# Shaping a nanobody against a DUF6894 domain

The target, a DUF6894 domain-containing protein from Georhizobium profundi: MSIPMPRYFFDVIDAAGVHRDQEGQLFPTAQAADDEALIALLDIAREDMPKRRGGSLRIDVRNDQDNSIARKFLEVHQDVIEG

The starting nanobody: DVQLVESGGGLVQAGGSLRVSCAASGRTSSIYLMGWFRQAPGKEREFVAAIRWSTGRTYYADSVKGRFTISRDSAKNTVYLQMNSLKPEDTAVYYCAASGSSRAGLYLSPSTFDYWGQGTQVTVSS

Modelled complex:
């Protein structure tokens, strides 16, 4: 008897608002989905935050029963330092 | 603004190999992810493989993992898909696709990709 691979959903939250994932991706385990969320957070931040000179980015991971199972958050603050 | 041109499709026997390529031109500086979808007759377009331009990170559909390898030549704005151990189930039109969204790696549906090529036919005979 085979067991279907679980589906996980990745909501992205930043200053512009919330993008709720309605499609999802299949991962063999919750840990694999959690690992993807961290890598994706860092990838998106690398590409987006230099353009905005910082900011905040959050990824919420949900399972296929709509339960939140992980949250990844990154924030970069900029202070102006005058000498 | 961005144009994608595929080449290298064809007919191959099961177990064989084929390499397809896609060259991007135009305003390519906004591309974050570039890769391949495929569509068999009567089926929906499905994700195959992609590569993130800034890091070289690769993404694969489970059905091709271990058999297909995506690579890039960033100087030529070109991606390649090396397809090994081909099966009749791999028969499809292969479309090059690119996304201007940094989020594309989390979302790998056709709706996340902004630019599309004309497609190249890959046929795997038994």
């Amino acid at each position: 008897m085979s067991i279907p691979m679980p589906r996980y959903f990745f909501d992205v939250i930043d200053a512009a608002g919330v993008h709720r994932d309605q499609e999802g991706q299949l991962f063999p385990t919750a840990q694999a989905a959690d690992d993807e969320a961290l890598i994706a957070l860092l990838d998106i931040a690398r590409e987006d935050m230099p353009k905005r000179r910082g900011g905040s980015l959050r990824i919420d991971v949900r399972n296929d029963q709509d339960n939140s199972i992980a949250r990844k958050f990154l924030e970069v603050h900029q202070d102006v330092i005058e000498g | 603004d961005v144009q994608l041109v595929e080449s290298g499709g064809g007919l191959v026997q099961a177990g064989g190999s084929l390499r397809v390529s896609c060259a991007a031109s135009g305003r390519t500086s906004s591309i974050y992810l570039m890769g391949w979808f495929r569509q068999a007759p009567g089926k929906e377009r499905e994700f195959v493989a992609a590569i993130r331009w800034s890091t070289g990170r690769t993404y694969y559909a489970d059905s091709v993992k271990g058999r297909f390898t995506i690579s890039r030549d960033s100087a030529k704005n070109t991606v390649y898909l090396q397809m090994n151990s081909l099966k009749p189930e791999d028969t499809a039109v292969y479309y090059c696709a690119a996304s201007g969204s940094s989020r594309a790696g989390l979302y790998l549906s056709p709706s996340t990709f902004d630019y599309w090529g004309q497609g190249t036919q890959v046929t795997v005979s038994s």

The site combines a helical face, where acidic target residues E36, D43, E47 and D48 surround I39, A40 and I44, with strands carrying F10, V12, D14 and H19. The nanobody's CDR1 and CDR2 loops meet the helical face, while CDR3 reaches across to the strands. Numbering runs sequentially along each chain, without an antibody scheme. All structures and effects on binding here come from computation, not experiment.

## CDR2 on the helical face

Binder R52 packs against target D43 and E47 and forms salt bridges with them. What happens with R52->Y? The mutation is predicted to be neutral, so the starting sequence remains the working design. Tyrosine keeps the packing without the charge pairing, and binder R57 loses touch with target E36 and I39. New hydrogen bonds, from binder Y32 to target D48 and from the binder's S54 backbone to target E47, may compensate.

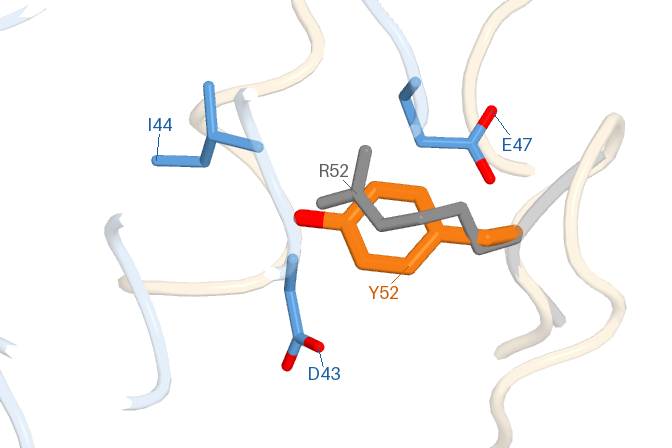
R52->Y near target D43, I44 and E47, with the old binder laid onto the new pose, the old side chain gray, the new one orange and target residues blue. Throughout, dashed lines are the polar contacts of just the one model drawn; some don't hold up in repeat predictions, and the text doesn't count them.

## CDR3 between helix and strands

Binder G105 only grazes target Q25 and E36, while Y107 hydrogen-bonds to the target's F10 backbone and lies against V12, H19 and D21. How do G105->L and Y107->F fare together? The modelled interface deteriorates sharply, and no reliable pose emerges. Leucine may crowd the loop and phenylalanine lacks the hydrogen-bonding hydroxyl, but either could be responsible.

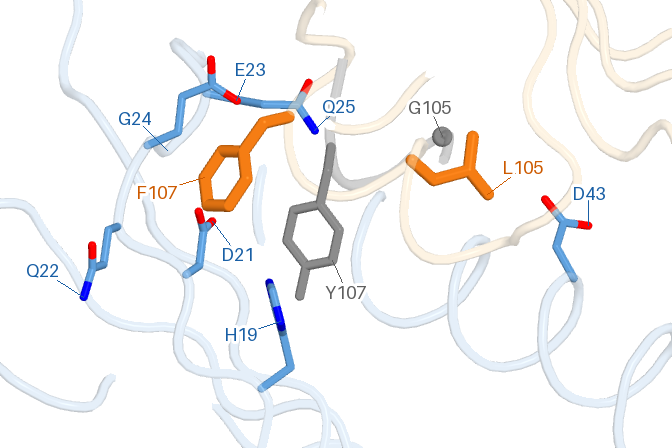
G105->L and Y107->F laid onto the earlier pose, near target H19, D21, Q25 and D43.

Binder L106 rests on target F10 and A40, and its backbone hydrogen-bonds to Q25. Does swapping isomers, L106->I, matter? It is predicted to diminish binding. Isoleucine keeps those contacts, although binder R52 stops packing on target E47. Branching closer to the backbone may subtly change how the loop sits.

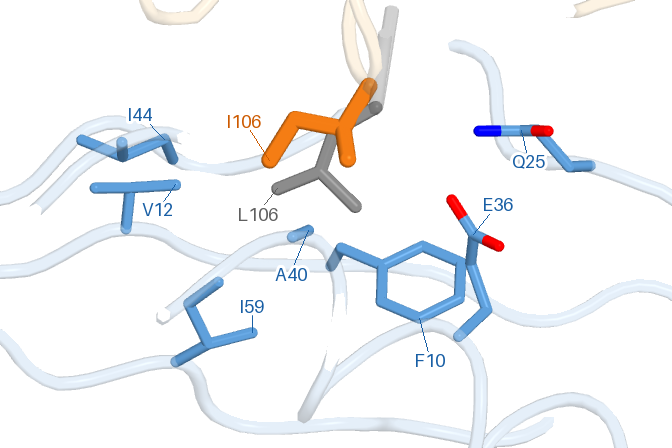
L106->I among target F10, Q25, A40 and I44.

What about L106->S, which puts a small polar residue against the same target F10 and A40? This is predicted to be strongly deleterious, and the binder cannot be placed with confidence. Serine probably leaves the hydrophobic patch poorly covered.

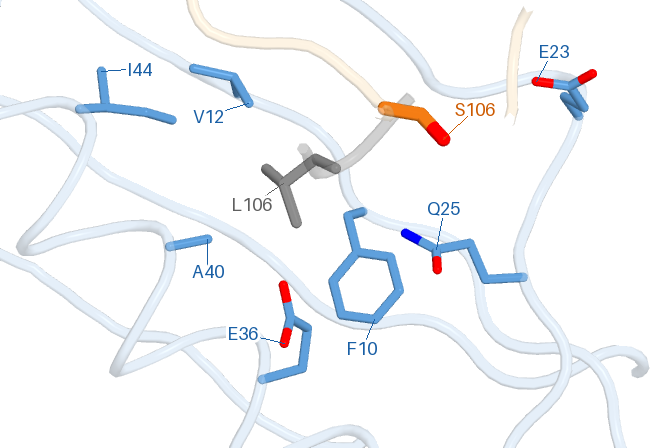
L106->S laid onto the earlier pose, beside target F10, V12, A40 and I44.

Binder Y32 touches target E47 and hydrogen-bonds to K51. Binder R103 lies on target V12 and I44 and pairs with D14, while Y107 covers V12, H19 and D21. What follows from Y32->H, R103->Y and Y107->W? The modelled interface improves, and all three enter the working design. H32 hydrogen-bonds to target E47, Y103 keeps the packing and hydrogen-bonds to D14, and W107 preserves the tyrosine's contacts. Binder L106 now reaches target I59 too. Broad rings plausibly suit this partly hydrophobic surface, though this round cannot apportion the credit.

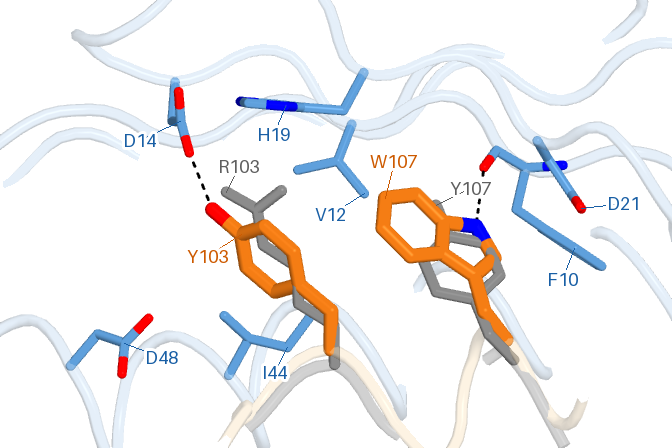
R103->Y and Y107->W against target F10, V12, D14, H19, D21 and I44.

## The edges of CDR2

Binder T55 scarcely meets target D43 and R46, and binder Y59 only brushes E36 and D43. What do T55->N and Y59->R do? The pair is predicted to boost binding and is carried forward. N55 hydrogen-bonds to target D43, while R59 packs on E36, forms a salt bridge with it and hydrogen-bonds to Q25. Turning marginal positions into polar partners for the acidic face is the likely benefit.

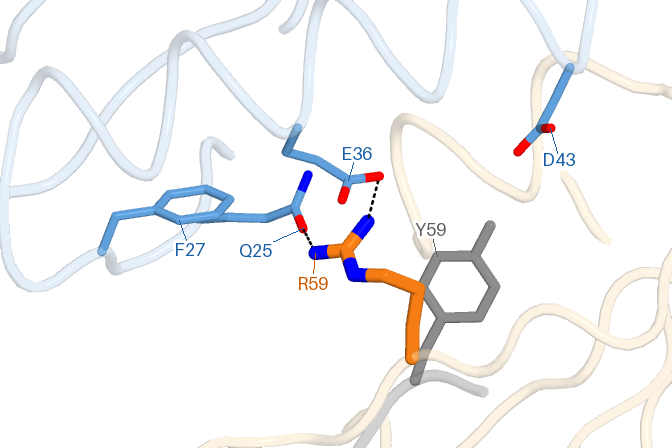
Y59->R near target Q25, F27, E36 and D43.

Binder N55 now hydrogen-bonds to target D43, whereas T112, in CDR3, has no lasting target contact. How does the design respond to N55->R with T112->S? The combination is predicted to be beneficial, and both join the working design. R55 gives up the hydrogen bond and packs against target R46, bringing positive charges close together, while S112 makes no steady contact. These contacts do not readily explain the gain.

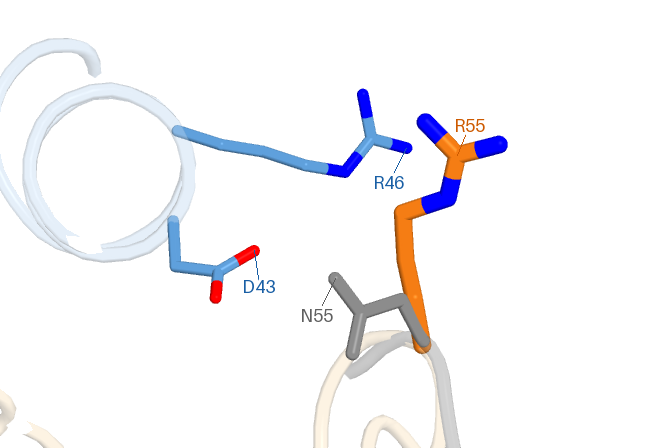
N55->R beside target D43 and R46.

## Across the helix and the strand surface

Binder S54 packs on and hydrogen-bonds to target E47, and binder R57 pairs with E36 and D43 while lying on I39. Binder L106 now sits among target F10, A40, I44 and I59. What comes of S54->A, R57->S and L106->Y? Predicted binding falls steeply, with no dependable pose. The round removes polar partners for the helix and puts a larger ring into the hydrophobic pocket, and any of these could contribute.

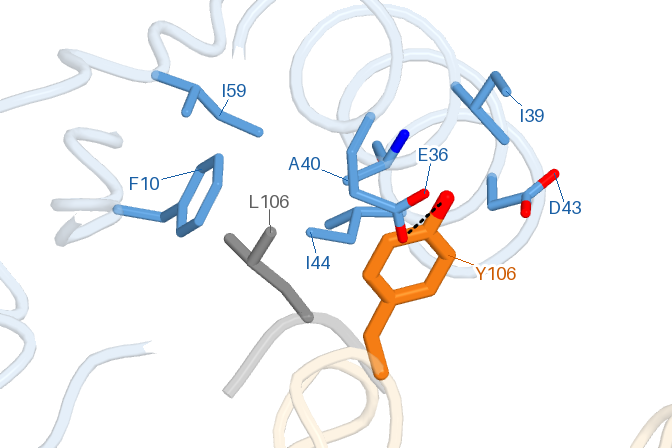
L106->Y among target F10, A40, I44 and I59.

Binder H32 hydrogen-bonds to target E47, and W107 spreads over V12, H19 and D21 while bonding to the F10 backbone. Where do H32->Y and W107->Q lead? The modelled interface deteriorates greatly. Y32 regains its hydrogen bond to target K51. Q107 still bonds to the target backbone but packs only on D21, so losing the ring's cover over V12 and H19 is a plausible cause, though it is not isolated here.

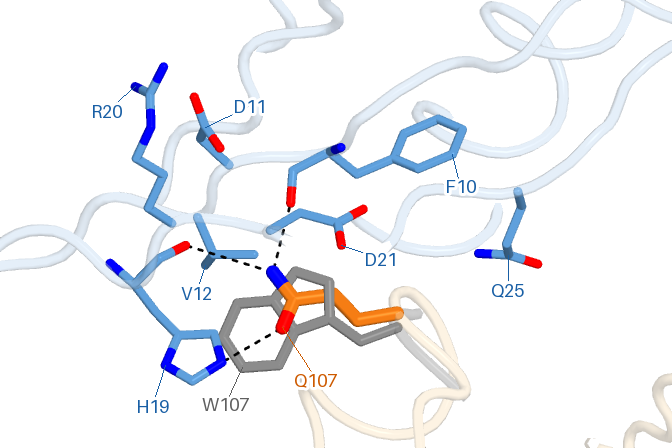
W107->Q near target F10, V12, H19 and D21.

Binder S102 lies against target I44 and E47 and hydrogen-bonds to D48, and L106 occupies the pocket by F10 and A40. What is the effect of S102->V with L106->V? Together they are predicted to be highly deleterious. V102 retains only the packing on target E47. V106 touches target F10, V12 and I44 but no longer A40 or I59. A missing hydroxyl and a shorter reach into the pocket may both count.

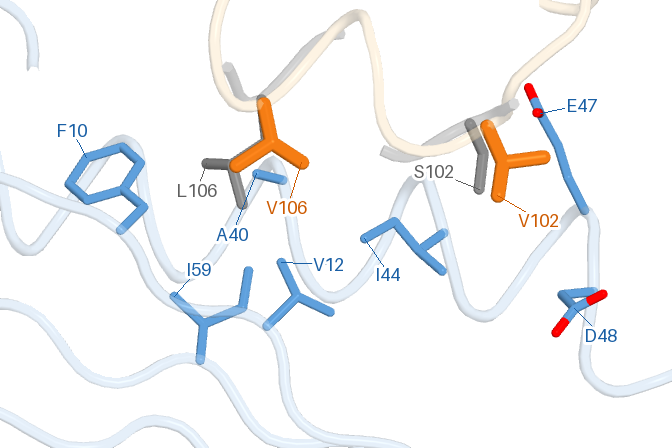
S102->V and L106->V with target F10, A40, I44, D48 and I59.

Binder R55 leans on target R46, while Y103 covers target V12, H19, I44 and L57 and hydrogen-bonds to D14. How do R55->S and Y103->R compare with the working design? They are predicted to diminish binding markedly. S55 hardly reaches the target. R103 forms salt bridges with target D14 and D48 but loses the ring's packing, which suggests that charge pairing does not make up for the surface left uncovered in this pair.

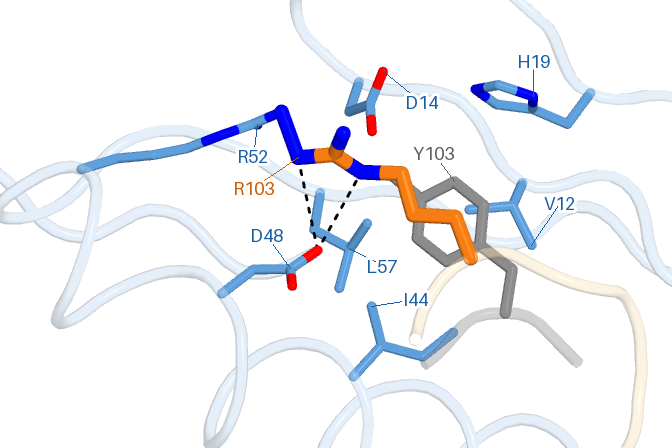
Y103->R among target V12, D14, H19, I44, D48 and L57.

The same binder R55 and Y103 change next, along with R52, the partner of target D43 and E47. What do R52->L, R55->Y and Y103->T yield? The modelled interface is far poorer. L52 keeps its packing without salt bridges, Y55 lies on target D43 and R46 with a backbone hydrogen bond to E47, and T103 touches only V12. Since tyrosine at 52 is tolerated without salt bridges, the shrunken contact at 103 is a reasonable suspect, although the mutations are not separated.

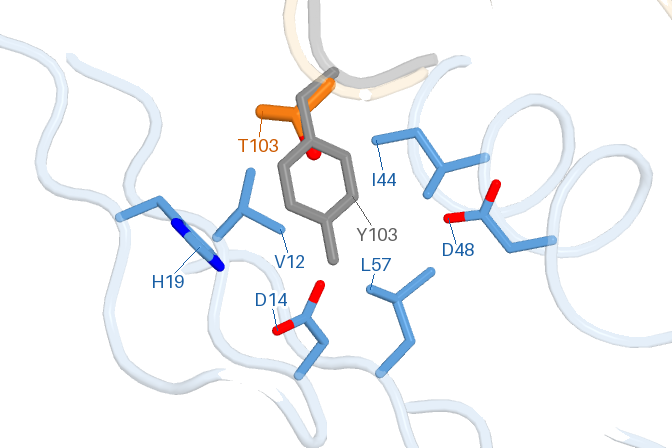
Y103->T near target V12, D14, H19, I44 and L57.

Binder S102 touches target I44 and E47 and hydrogen-bonds to D48. What does S102->G do on its own? It is predicted to be deleterious. Glycine makes only fleeting contact with target I44 and E47, the bond to D48 disappears, and binder R52 and S54 stop packing on E47. The small serine side chain seems to help seat the binder against the helix.

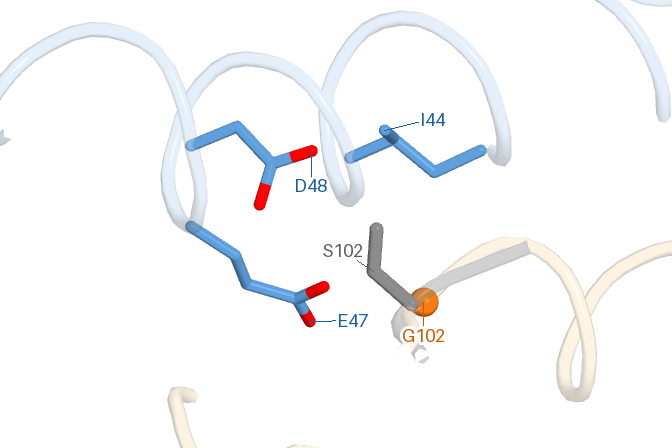
S102->G beside target I44, E47 and D48.

Binder Y103 spans target V12, H19, I44 and L57, next to L106 on target F10, A40, I44 and I59. What happens under Y103->L and L106->N? The predicted loss of binding is large, and no convincing pose is found. Leucine cannot hydrogen-bond to target D14 as the tyrosine does, and asparagine brings a polar amide to a nonpolar pocket. Either may be costly.

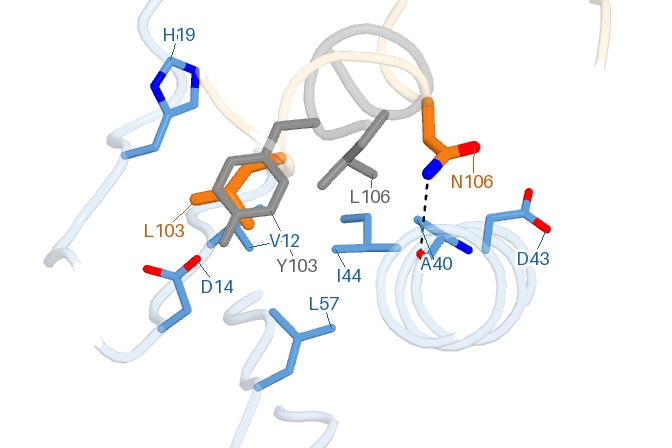
Y103->L and L106->N with target V12, D14, H19, A40, I44 and L57.

Binder G105 just skims target E36, and L108 just skims Q25. What is the result of G105->L with L108->I? The modelled interface deteriorates severely. Both new residues stay marginal, L105 near target D43 and I108 near Q25. Elsewhere, binder S109 and S111 gain hydrogen bonds to target E23, but R52 and S54 lose their packing on E47, and R57 loses its salt bridge to E36. Glycine may permit a loop shape that leucine disturbs. That would fit the earlier G105->L round, though neither tests it alone.

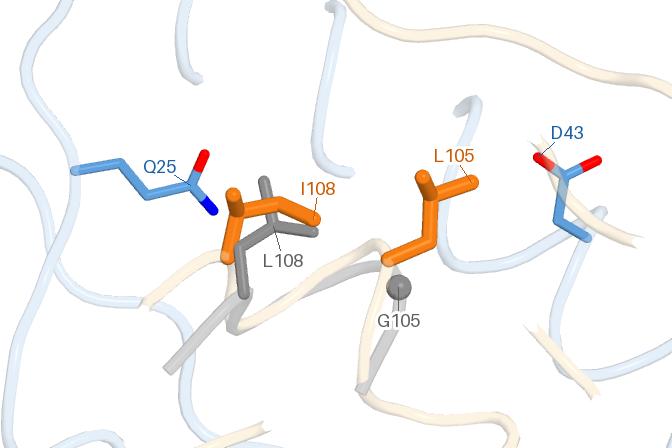
G105->L and L108->I near target Q25 and D43.

## CDR1 and the neighbouring loops

Binder L33, in CDR1, makes no sustained contact with the target. Does L33->V make a difference? It is predicted to boost binding and becomes part of the working design. Valine has no steady target contact either, so the contacts offer no explanation. An indirect effect on how the loops sit is possible.

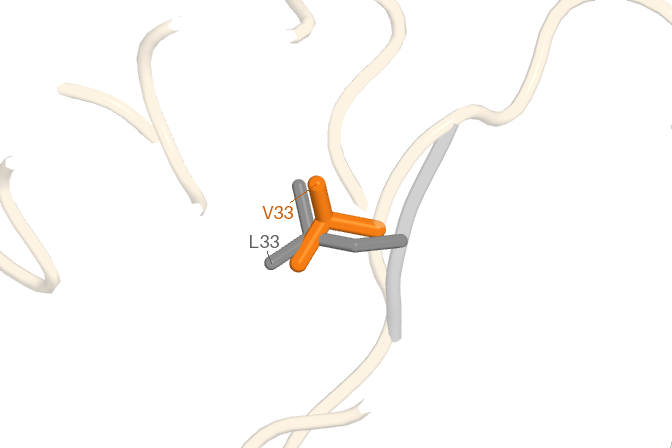
L33->V, with no target residue close enough to be drawn.

Binder W107 lies over target V12, H19 and D21 and bonds to the F10 backbone. What does restoring the original residue, W107->Y, bring? The reversion is predicted to diminish binding. Tyrosine hydrogen-bonds to the target backbone at F10 and H19 and packs on F10 and D21, but no longer on V12 or H19. This single mutation supports a contribution from tryptophan itself, probably through its wider ring.

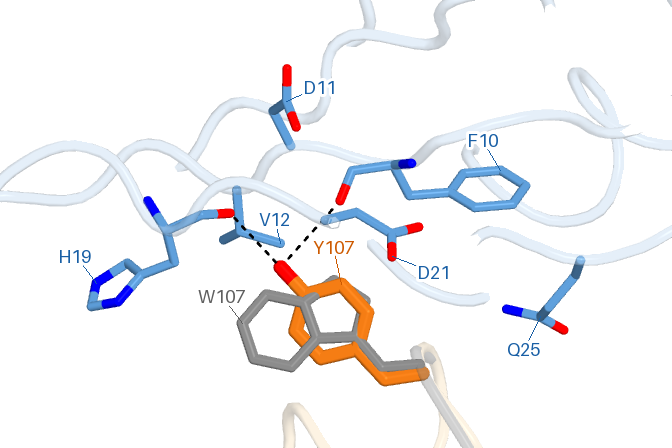
W107->Y against target F10, V12, H19 and D21.

Binder S54 hydrogen-bonds to target E47, Y103 covers the patch around V12 and I44, and L106 fills the pocket by F10 and A40. How do S54->Y, Y103->A and L106->H fare? They are predicted to be strongly deleterious, leaving the pose unresolved. Added bulk at 54, a missing ring at 103 and a polar ring at 106 are all plausible causes.

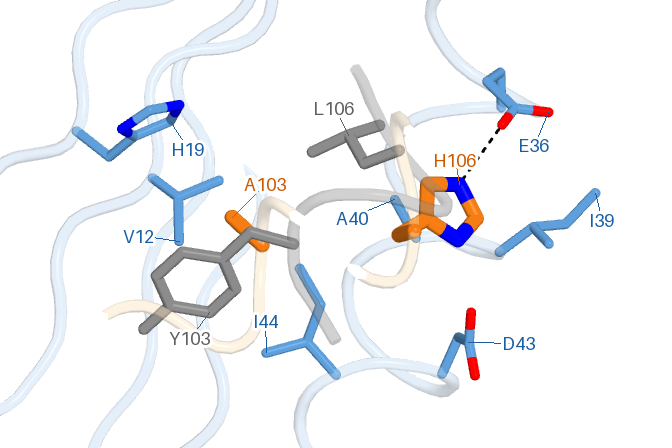
Y103->A and L106->H near target V12, H19, A40 and I44.

## The whole interface

The best design overall carries Y32->H, L33->V, T55->R, Y59->R, R103->Y, Y107->W and T112->S. Its modelled interface is confident and greatly improved over the start.

Its sequence is: DVQLVESGGGLVQAGGSLRVSCAASGRTSSIHVMGWFRQAPGKEREFVAAIRWSRGRTRYADSVKGRFTISRDSAKNTVYLQMNSLKPEDTAVYYCAASGSSYAGLWLSPSSFDYWGQGTQVTVSS

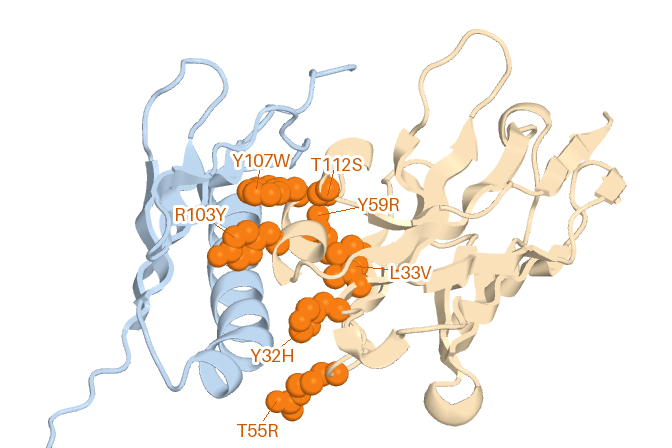
The final complex, with the target pale blue, the binder pale orange and side chains that differ from the start shown as orange spheres.

The predictions favor a CDR3 that covers the hydrophobic surface between the target's helix and strands. Binder position 106 is best served by leucine, reaching target F10, A40, I44 and I59, and even isoleucine falls short. Positions 103 and 107 suit aromatic side chains that also hydrogen-bond: tyrosine toward target D14, and tryptophan toward the F10 backbone while covering V12 and H19. Serine at 102 supplies a small partner for target D48.

Along the acidic helix, the favored design places binder R52, R57 and R59 against target E36, D43 and E47, with S54 and H32 also meeting E47. Tyrosine is tolerated at 52, so not every salt bridge appears essential. Binder V33 is favored, as are R55 and S112 as a pair, for reasons the contacts leave open.

The predictions argue against smaller or polar replacements at 106, smaller side chains at 107 and glycine at 102. On the weaker evidence of combined mutations, they also discourage leucine at 105 and trading the ring at 103 for a charged or short side chain.